# Designing an antibody Fv against a Priestia DUF2087 protein

An arginine on a helix, with a tyrosine and several lysines nearby, marked the binding site on this target, a DUF2087 domain-containing protein from Priestia. All structures and binding effects described here were predicted by computation, and none was measured.

Target sequence: MYIDKYQISEEEIKKVLNIYFKEERLIQIPKKEKKRVIILLYISRKFQKNTYYTEKEVNEILKDVFEDFVMIRRYLIDYKFLNRNKEGTKYRVVNI

Starting Fv: VH: QVQLQESGPGLVKPSETLSLTCTVSGFSVSSGNWHWVRQAPGKGLEWLGVILPSGIAYYNTPFTSRLTISVDTSKNQFSLKLSSVTAADTAVYYCARAGMLAFQHWGQGTLVTVSS VL: EIVLTQSPDFQSVTPKEKVTITCRASQSVLFMLHWYQQKPDQSPKLLIKHADELESGIPSRFSGSGSGTDFTLTINSLEAEDAATYYCQQTQFYPWTFGQGTKLEIK

Folding the sequences together gives this model.
């Protein structure tokens, strides 16, 4: 969906990951939306398909990625890499 | 600088629990993703599972009912327990750490034989 | 589950020859495909990460290529020390999986 919108190549994904990650940690959140989509796609792989997570579990997974893990969680929801119910009690990765 | 070392009994009786520990040095066990991989004699590599810093673990499908991976932060170790073992569980067991999704660091491996 | 199929299972090769090993994924893994070398009684050793990135300390005769579902490990001018078993691995989806291995022997 967002990958198709930006026509992101595999070479570009690799370049962005090499710039913005060190040892599985995100150095900073990219300012450009295209690069942000790439980072979020990569981070979404830390979640297992067909699995429901509590918000606490999502936060614990994301704490190892970035200090402001709440901002990452919000981005994952907003860009539709994660889905949640209205109450915010159940999260799951969206199949792409 | 990161070093991993497996330890545990080399012989386990059928139906009992296989228990191994991986001692980590040069890196905090609470900050990484920690994997177990095994290799039966003469066979290929088989990914068993991972534990995340959160304590959430993912297991390969055949092992979901028998495998537990856990972390002991006070000893900087992570562990594997595999219940109800059979001869098919005889293998060299490796602990490993992934960097950018590739296994850059492996333990030396420890052979566990399941035999009566 | 992503199945990785390597080809060939076994190859006997003469030193100085070019060796090509393939890995085919049952669905796209993008570039999240890695190659390992394992010598008898040793732990696996990372050779290539992310399809084509040579790991530090690995000789330049090793190279990787491909993306999506079709990947290749190439050894340009094989040396005797390259006799080993080679595995591909994908990390795009849990569970992580390995190919069945390719054993190279010196003729």
């Amino acid at each position: 969906m967002y990958i198709d919108k930006y026509q992101i190549s595999e070479e570009e994904i690799k370049k962005v990951l090499n710039i913005y990650f060190k040892e599985e940690r995100l150095i900073q959140i990219p300012k450009k939306e295209k690069k942000r989509v790439i980072i979020l796609l990569y981070i979404s792989r830390k979640f297992q398909k067909n699995t429901y997570y509590t918000e606490k579990e999502v936060n614990e997974i994301l704490k190892d990625v970035f200090e402001d893990f709440v901002m990452i969680r919000r981005y994952l929801i907003d860009y539709k890499f994660l889905n949640r119910n209205k109450e915010g009690t159940k999260y799951r990765v969206v199949n792409i | 600088q990161v070093q991993l070392q497996e330890s545990g009994p080399g012989l386990v009786k059928p139906s009992e629990t296989l228990s191994l520990t991986c001692t980590v040095s040069g890196f905090s066990v609470s900050s990484g993703n920690w994997h177990w991989v095994r290799q039966a004699p003469g066979k290929g590599l088989e990914w068993l599972g991972v534990i995340l810093p959160s304590g959430i673990a993912y297991y390969n499908t055949p092992f979901t009912s028998r495998l537990t991976i856990s972390v002991d932060t006070s000893k900087n170790q992570f562990s594997l327990k595999l219940s109800s073992v059979t001869a098919a569980d005889t293998a060299v067991y490796y602990c490993a750490r992934a960097g950018m999704l590739a296994f850059q660091h492996w333990g030396q491996g420890t052979l566990v034989t399941v035999s009566s | 589950e992503i199945v990785l199929t390597q080809s060939p299972d076994f190859q006997s090769v003469t030193p100085k020859e070019k060796v090509t090993i393939t890995c085919r994924a049952s669905q796209s893994v993008l570039f999240m495909l890695h190659w390992y070398q394992q010598k008898p009684d040793q732990s696996p050793k990372l050779l290539i990460k992310h399809a084509d990135e040579l790991e530090s300390g690995i000789p330049s005769r090793f190279s990787g290529s491909g993306s999506g579902t079709d990947f290749t490990l190439t050894i340009n001018s094989l040396e005797a020390e390259d006799a080993a078993t080679y595995y591909c691995q994908q990390t795009q989806f849990y569970p992580w999986t390995f190919g069945q291995g390719t054993k190279l022997e010196i003729k």

Numbering is sequential along each chain, not by an antibody scheme. Binder residues are marked heavy or light, and all others belong to the target.

## Design 1

Heavy P53K replaced a proline resting on Asp64, light M32F a methionine against Tyr42 and Arg45, and light Q92M a glutamine hydrogen-bonded to Arg45. The design ranked higher than the start, and all three changes were kept.

Each new residue packed against the same partners, and light Met92 made a backbone hydrogen bond with Arg45, although heavy Arg97 lost its salt bridge to Glu23. An aromatic ring may have suited the flat tyrosine and arginine side chains, but no change was tested alone.

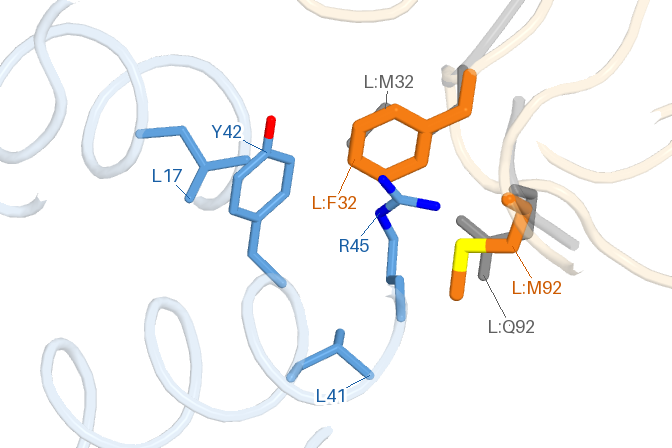
Light M32F and Q92M near Tyr42 and Arg45, with old side chains gray, new ones orange and target residues blue. In every panel, a dashed line is a polar contact in that particular model; the discussion ignores those that don't recur across predictions.

## Design 2

Heavy M100E changed a methionine lying against Glu23 and Glu24, while light D52N neutralized an aspartate paired with Lys14. Computed binding went up, so both changes were carried forward.

Heavy Glu100 only grazed Glu24, light Asn52 hydrogen-bonded to Lys14, and light Met92 lost its backbone bond. These contacts did not explain the gain.

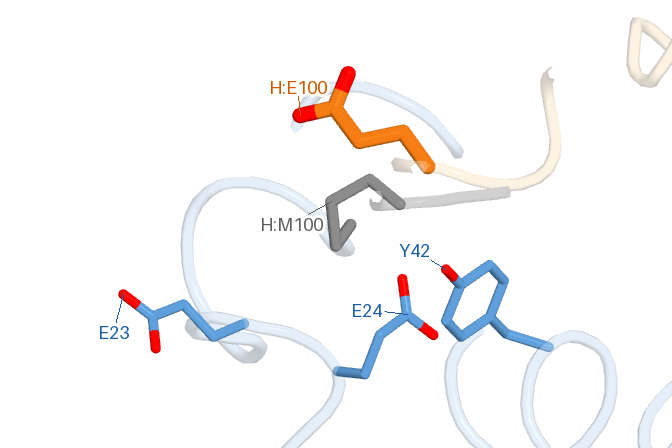
Heavy M100E beside Glu23, Glu24 and Tyr42.

## Design 3

Light T91V altered a residue with a backbone hydrogen bond to Arg45, and light F93E replaced a ring touching Lys49 and Ile96. The pair was computed to be unfavorable and was dropped.

Light Val91 made no stable contact, and light Glu93 formed a salt bridge with Lys49 but left Ile96. The new charge pair apparently could not offset the losses.

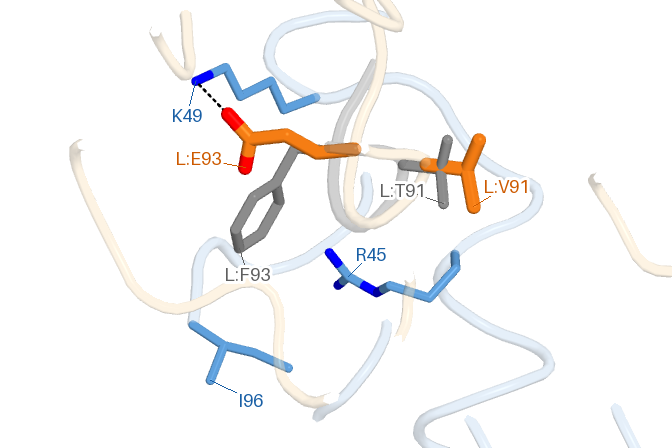
Light T91V and F93E with Arg45, Lys49 and Ile96.

## Design 4

Heavy Y58P, G99R and E100K came together. The tyrosine had hydrogen-bonded to Tyr53 and the Lys46 backbone while packing against Gln48 and Tyr53; the glycine had no regular partner, and the glutamate brushed Glu24. This design ranked far lower than the best design so far.

The complex could not be modelled reliably. Losing the well-connected tyrosine was a plausible contributor.

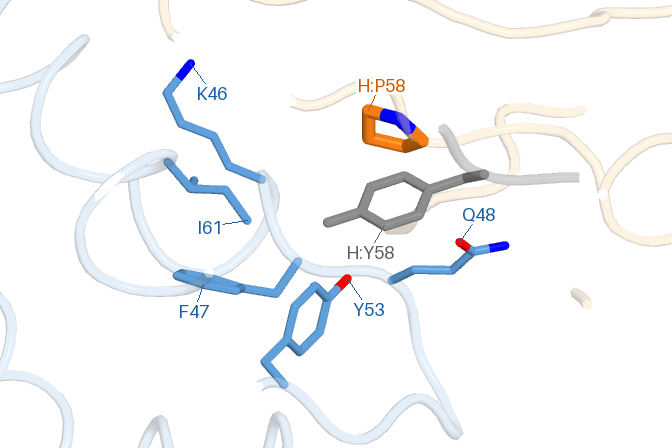
Heavy Y58P with Lys46, Gln48 and Tyr53.

## Design 5

Light L30H and F31N put polar groups in place of a leucine on Leu41 and a phenylalanine across Glu10, Ile13 and Lys14. Computed binding went down sharply.

Light His30 touched Ile3 and Leu41, but light Asn31 reached only Glu10, and light His50 lost its backbone bond to Lys14. This helix face probably needed broader nonpolar cover.

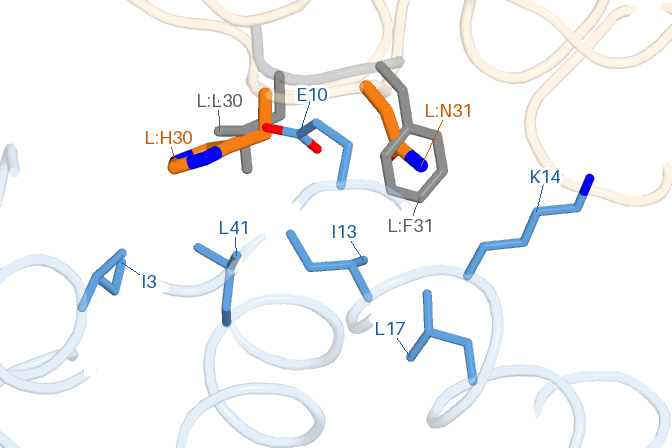
Light L30H and F31N near Glu10, Ile13, Lys14 and Leu41.

## Design 6

Heavy E100K reversed the charge of the residue grazing Glu24, and light N52D restored aspartate where asparagine had hydrogen-bonded to Lys14. Together they were predicted to weaken binding.

Heavy Lys100 lay against Glu23. Light Asp52 regained its salt bridge to Lys14, but light Glu53 lost its own, and light Tyr94 left Lys46. Those losses may have outweighed new backbone bonds to Glu10 and Arg45.

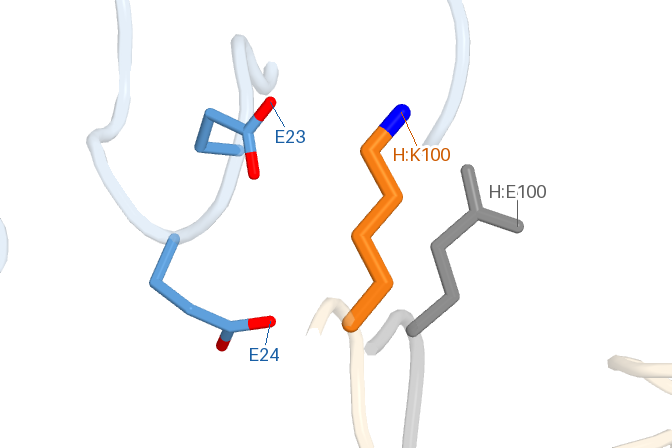
Heavy E100K beside Glu23 and Glu24.

## Design 7

Light E53R replaced a glutamate salt-bridged to Lys14, and light F93I the ring on Lys49 and Ile96. The result ranked much lower.

Light Arg53 found no lasting partner, and light Ile93 kept only Lys49. Swapping an acid for a positive charge beside a lysine was the likeliest cost, though it was not isolated.

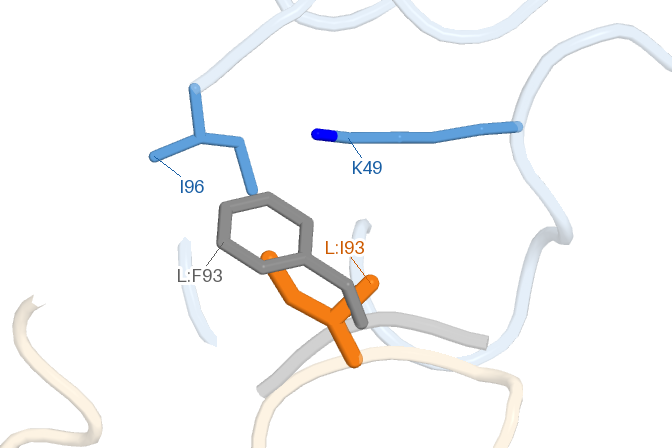
Light F93I with Lys49 and Ile96.

## Design 8

Light F32N and F93M removed two rings, the first against Tyr42 and Arg45, the second against Lys49 and Ile96. This was computed to be strongly unfavorable.

No dependable binding arrangement emerged. A small, polar asparagine may have been a poor cover for Tyr42 and Arg45.

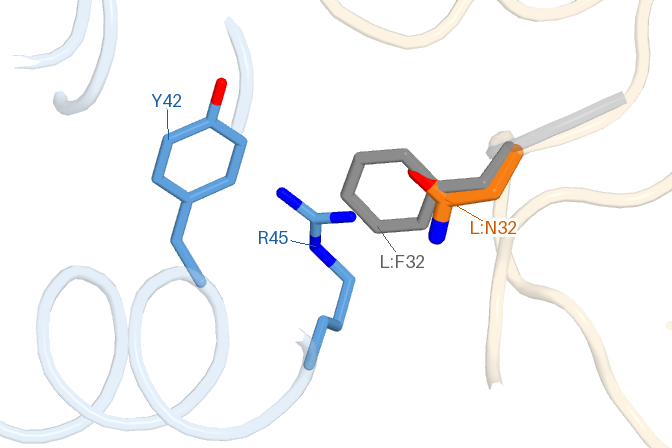
Light F32N laid onto the earlier design's pose, beside Tyr42 and Arg45.

## Design 9

Heavy Y59T changed a tyrosine that skimmed Gln48, and light L30T shortened the leucine on Leu41. A large drop in computed binding followed.

Heavy Thr59 still skimmed Gln48, whereas light Thr30 had no persistent contact, which suggested that lost hydrophobic packing was responsible.

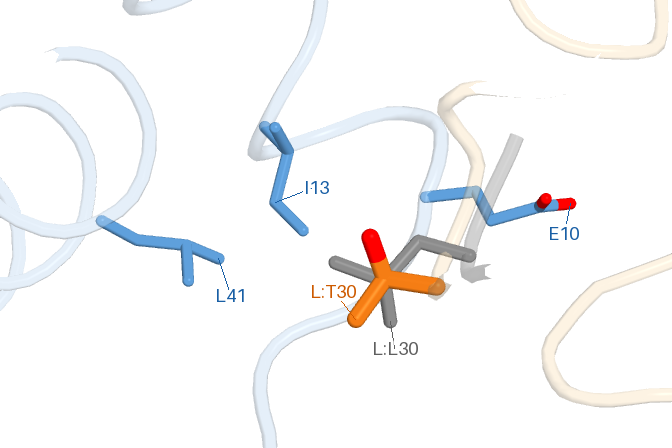
Light L30T near Glu10, Ile13 and Leu41.

## Design 10

Heavy G55L added a side chain at a position with no stable contact. Light F93Q replaced the ring on Lys49 and Ile96, and light Y94F took the hydroxyl from a tyrosine against Lys46 and Gln48. The combination ranked lower.

Heavy Leu55 gained no partner, light Phe94 kept both, and light Gln93 hardly reached Lys49. Reduced packing there was possibly to blame, but the three effects could not be separated.

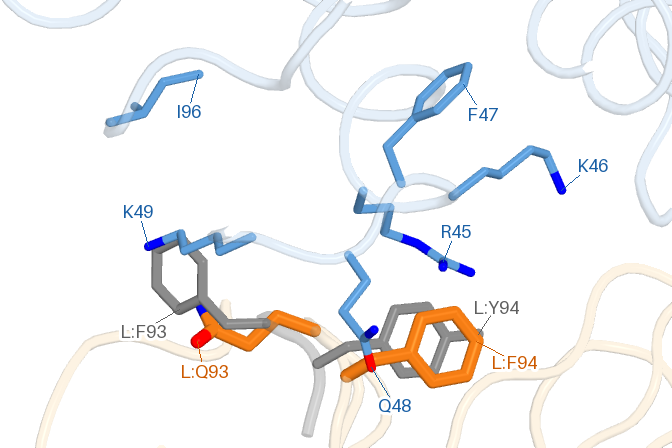
Light F93Q and Y94F with Lys46, Gln48, Lys49 and Ile96.

## Design 11

Heavy S54N enlarged a serine against Glu60, and heavy Y58F removed the hydroxyl of the tyrosine bonded to Tyr53 and the Lys46 backbone. The changes were predicted to weaken binding greatly.

The Fv could not be placed with confidence. Lost hydrogen bonds, crowding near Glu60, or both might have caused this.

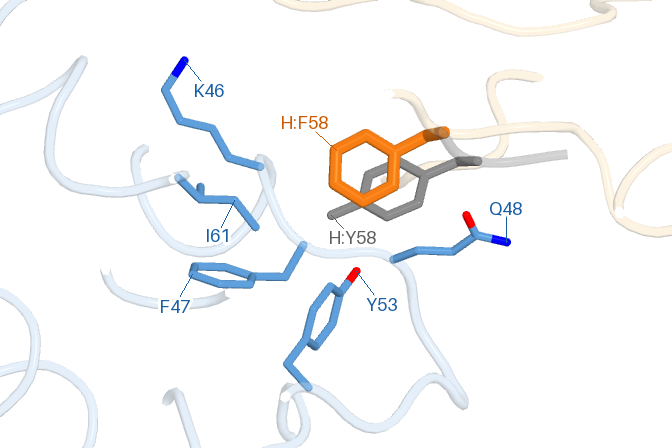
Heavy Y58F with Lys46, Gln48 and Tyr53.

## Design 12

Still building on design 2, heavy L101E replaced a leucine against Tyr42 and Arg45, and light N52D again replaced the asparagine bonded to Lys14. The pair was computed to be favorable, giving a new best design so far.

Heavy Glu101 formed a salt bridge with Arg45, light Asp52 formed one with Lys14, and light Met92 recovered its backbone bond. Matching two basic residues with acids probably helped. Since light N52D had also appeared in the lower-ranked design 6, its accompanying change seemed to matter.

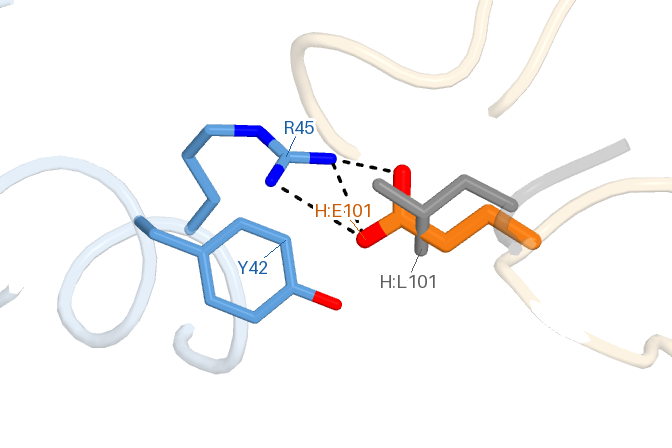
Heavy L101E beside Tyr42 and Arg45.

## Design 13

Heavy K53N changed the lysine on Asp64, and light F31Y added a hydroxyl to the ring on Ile13 and Lys14. Computed binding was essentially unchanged, and neither was kept.

Heavy Asn53 hydrogen-bonded to Asp64, while light Tyr31 covered Ile13, Lys14 and Leu17. Either aromatic residue appeared to fit this helix face.

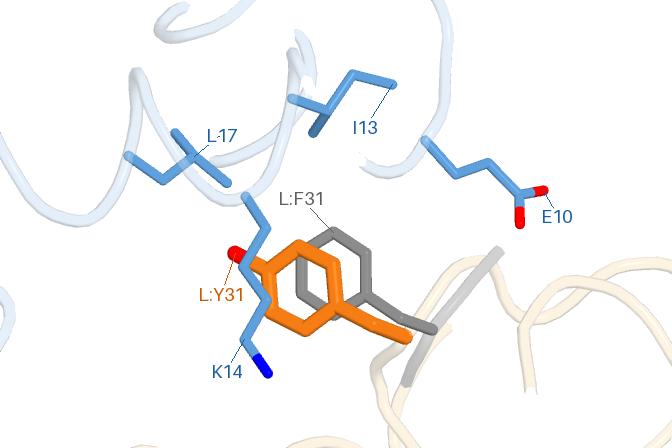
Light F31Y near Ile13, Lys14 and Leu17.

## Design 14

Heavy Y58P again removed the tyrosine bonded to Lys46 and Tyr53, this time with light F93E replacing the ring on Lys49. Computed binding went down.

Heavy Pro58 only brushed Gln48. Light Glu93 paired with Lys49, and backbone bonds to Asp64 and Gln48 appeared, but these seemingly did not replace the tyrosine's network.

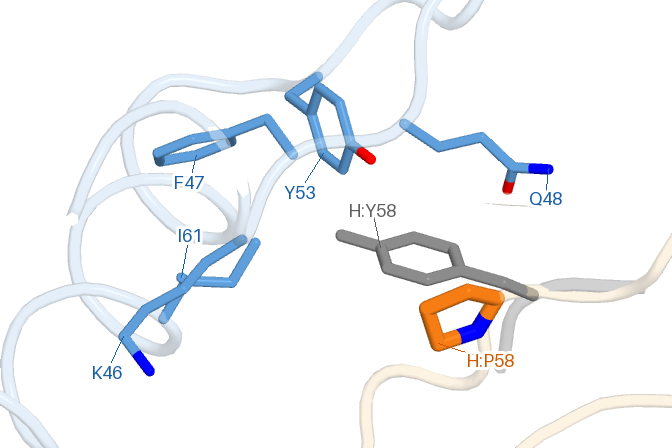
Heavy Y58P near Lys46, Phe47, Gln48 and Tyr53.

## Design 15

Heavy Y59G removed the side chain skimming Gln48, and light F93N replaced the ring on Lys49. The design ranked about level with the best design so far and was not adopted.

Both new residues made only marginal contact with those partners. Neither ring seemed essential here, which pointed toward the accompanying changes as the main costs in earlier designs that altered them.

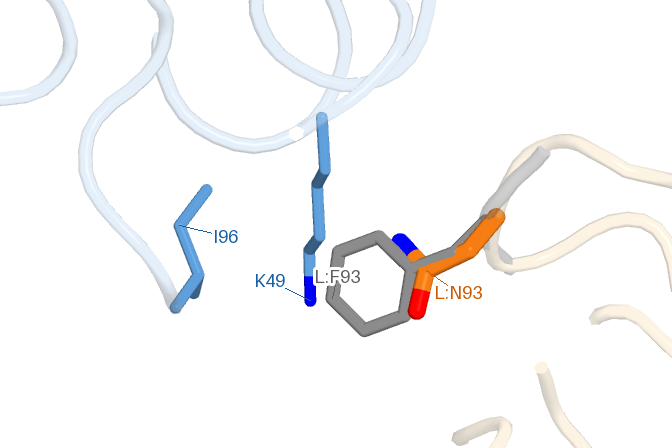
Light F93N with Lys49 and Ile96.

## Design 16

Heavy G99R replaced a glycine without a regular partner, and light S28L a serine that just reached Glu10. These changes were predicted to strengthen binding and were retained.

Heavy Arg99 formed a salt bridge with Glu23, and light Leu28 packed against Met1. Either contact could have supplied the gain, and the arginine alone now looked an unlikely cause of the drop in design 4.

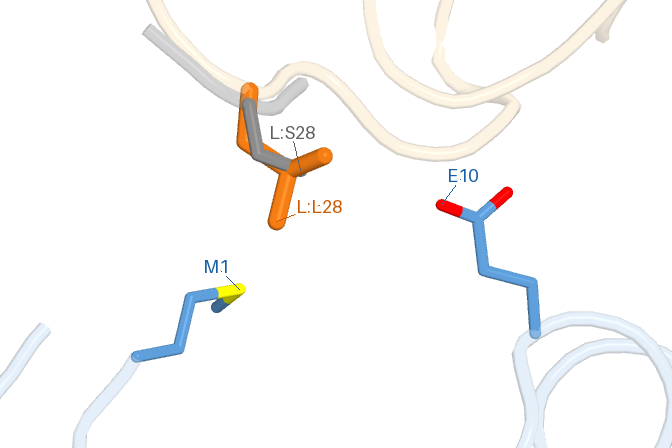
Light S28L near Met1 and Glu10.

## Overall result

Design 16 was the best overall, ranking far higher than the start with a confidently predicted interface. It carried heavy P53K, G99R, M100E and L101E, plus light S28L, M32F and Q92M. Light position 52 had returned to aspartate.

Final Fv: VH: QVQLQESGPGLVKPSETLSLTCTVSGFSVSSGNWHWVRQAPGKGLEWLGVILKSGIAYYNTPFTSRLTISVDTSKNQFSLKLSSVTAADTAVYYCARAREEAFQHWGQGTLVTVSS VL: EIVLTQSPDFQSVTPKEKVTITCRASQLVLFFLHWYQQKPDQSPKLLIKHADELESGIPSRFSGSGSGTDFTLTINSLEAEDAATYYCQQTMFYPWTFGQGTKLEIK

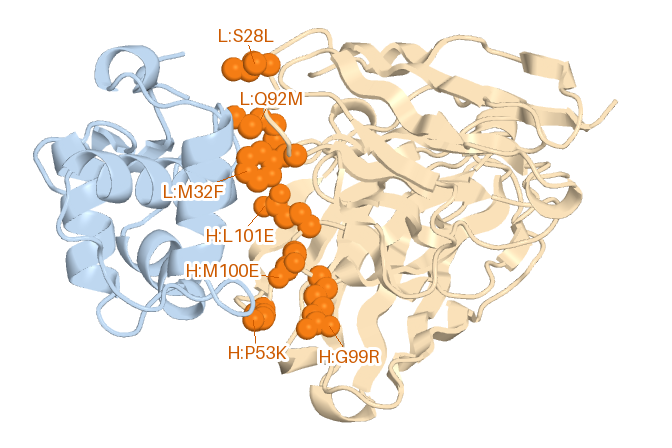
The final complex, with the target pale blue, the binder pale orange and side chains that differ from the start as orange spheres.

## What this target wanted

The predictions favored surrounding Arg45 with an acid at heavy 101, an aromatic ring at light 32 that also met Tyr42, and backbone hydrogen bonds involving light Thr91 and Met92. They also favored acids at light 52 and 53 for Lys14, arginine at heavy 99 for Glu23, and a hydrogen-bonding tyrosine at heavy 58 for Lys46 and Tyr53. Toward the target's N-terminus, the preferred side chains were leucines at light 28 and 30 and an aromatic at light 31.

Heavy 53, heavy 59 and light 93 appeared more tolerant. The changes to avoid, by these predictions, were polar replacements for the nonpolar packing at light 30 to 32, a positive charge at light 53, and loss of heavy Tyr58. Because every design combined changes, each single-position preference remained an inference.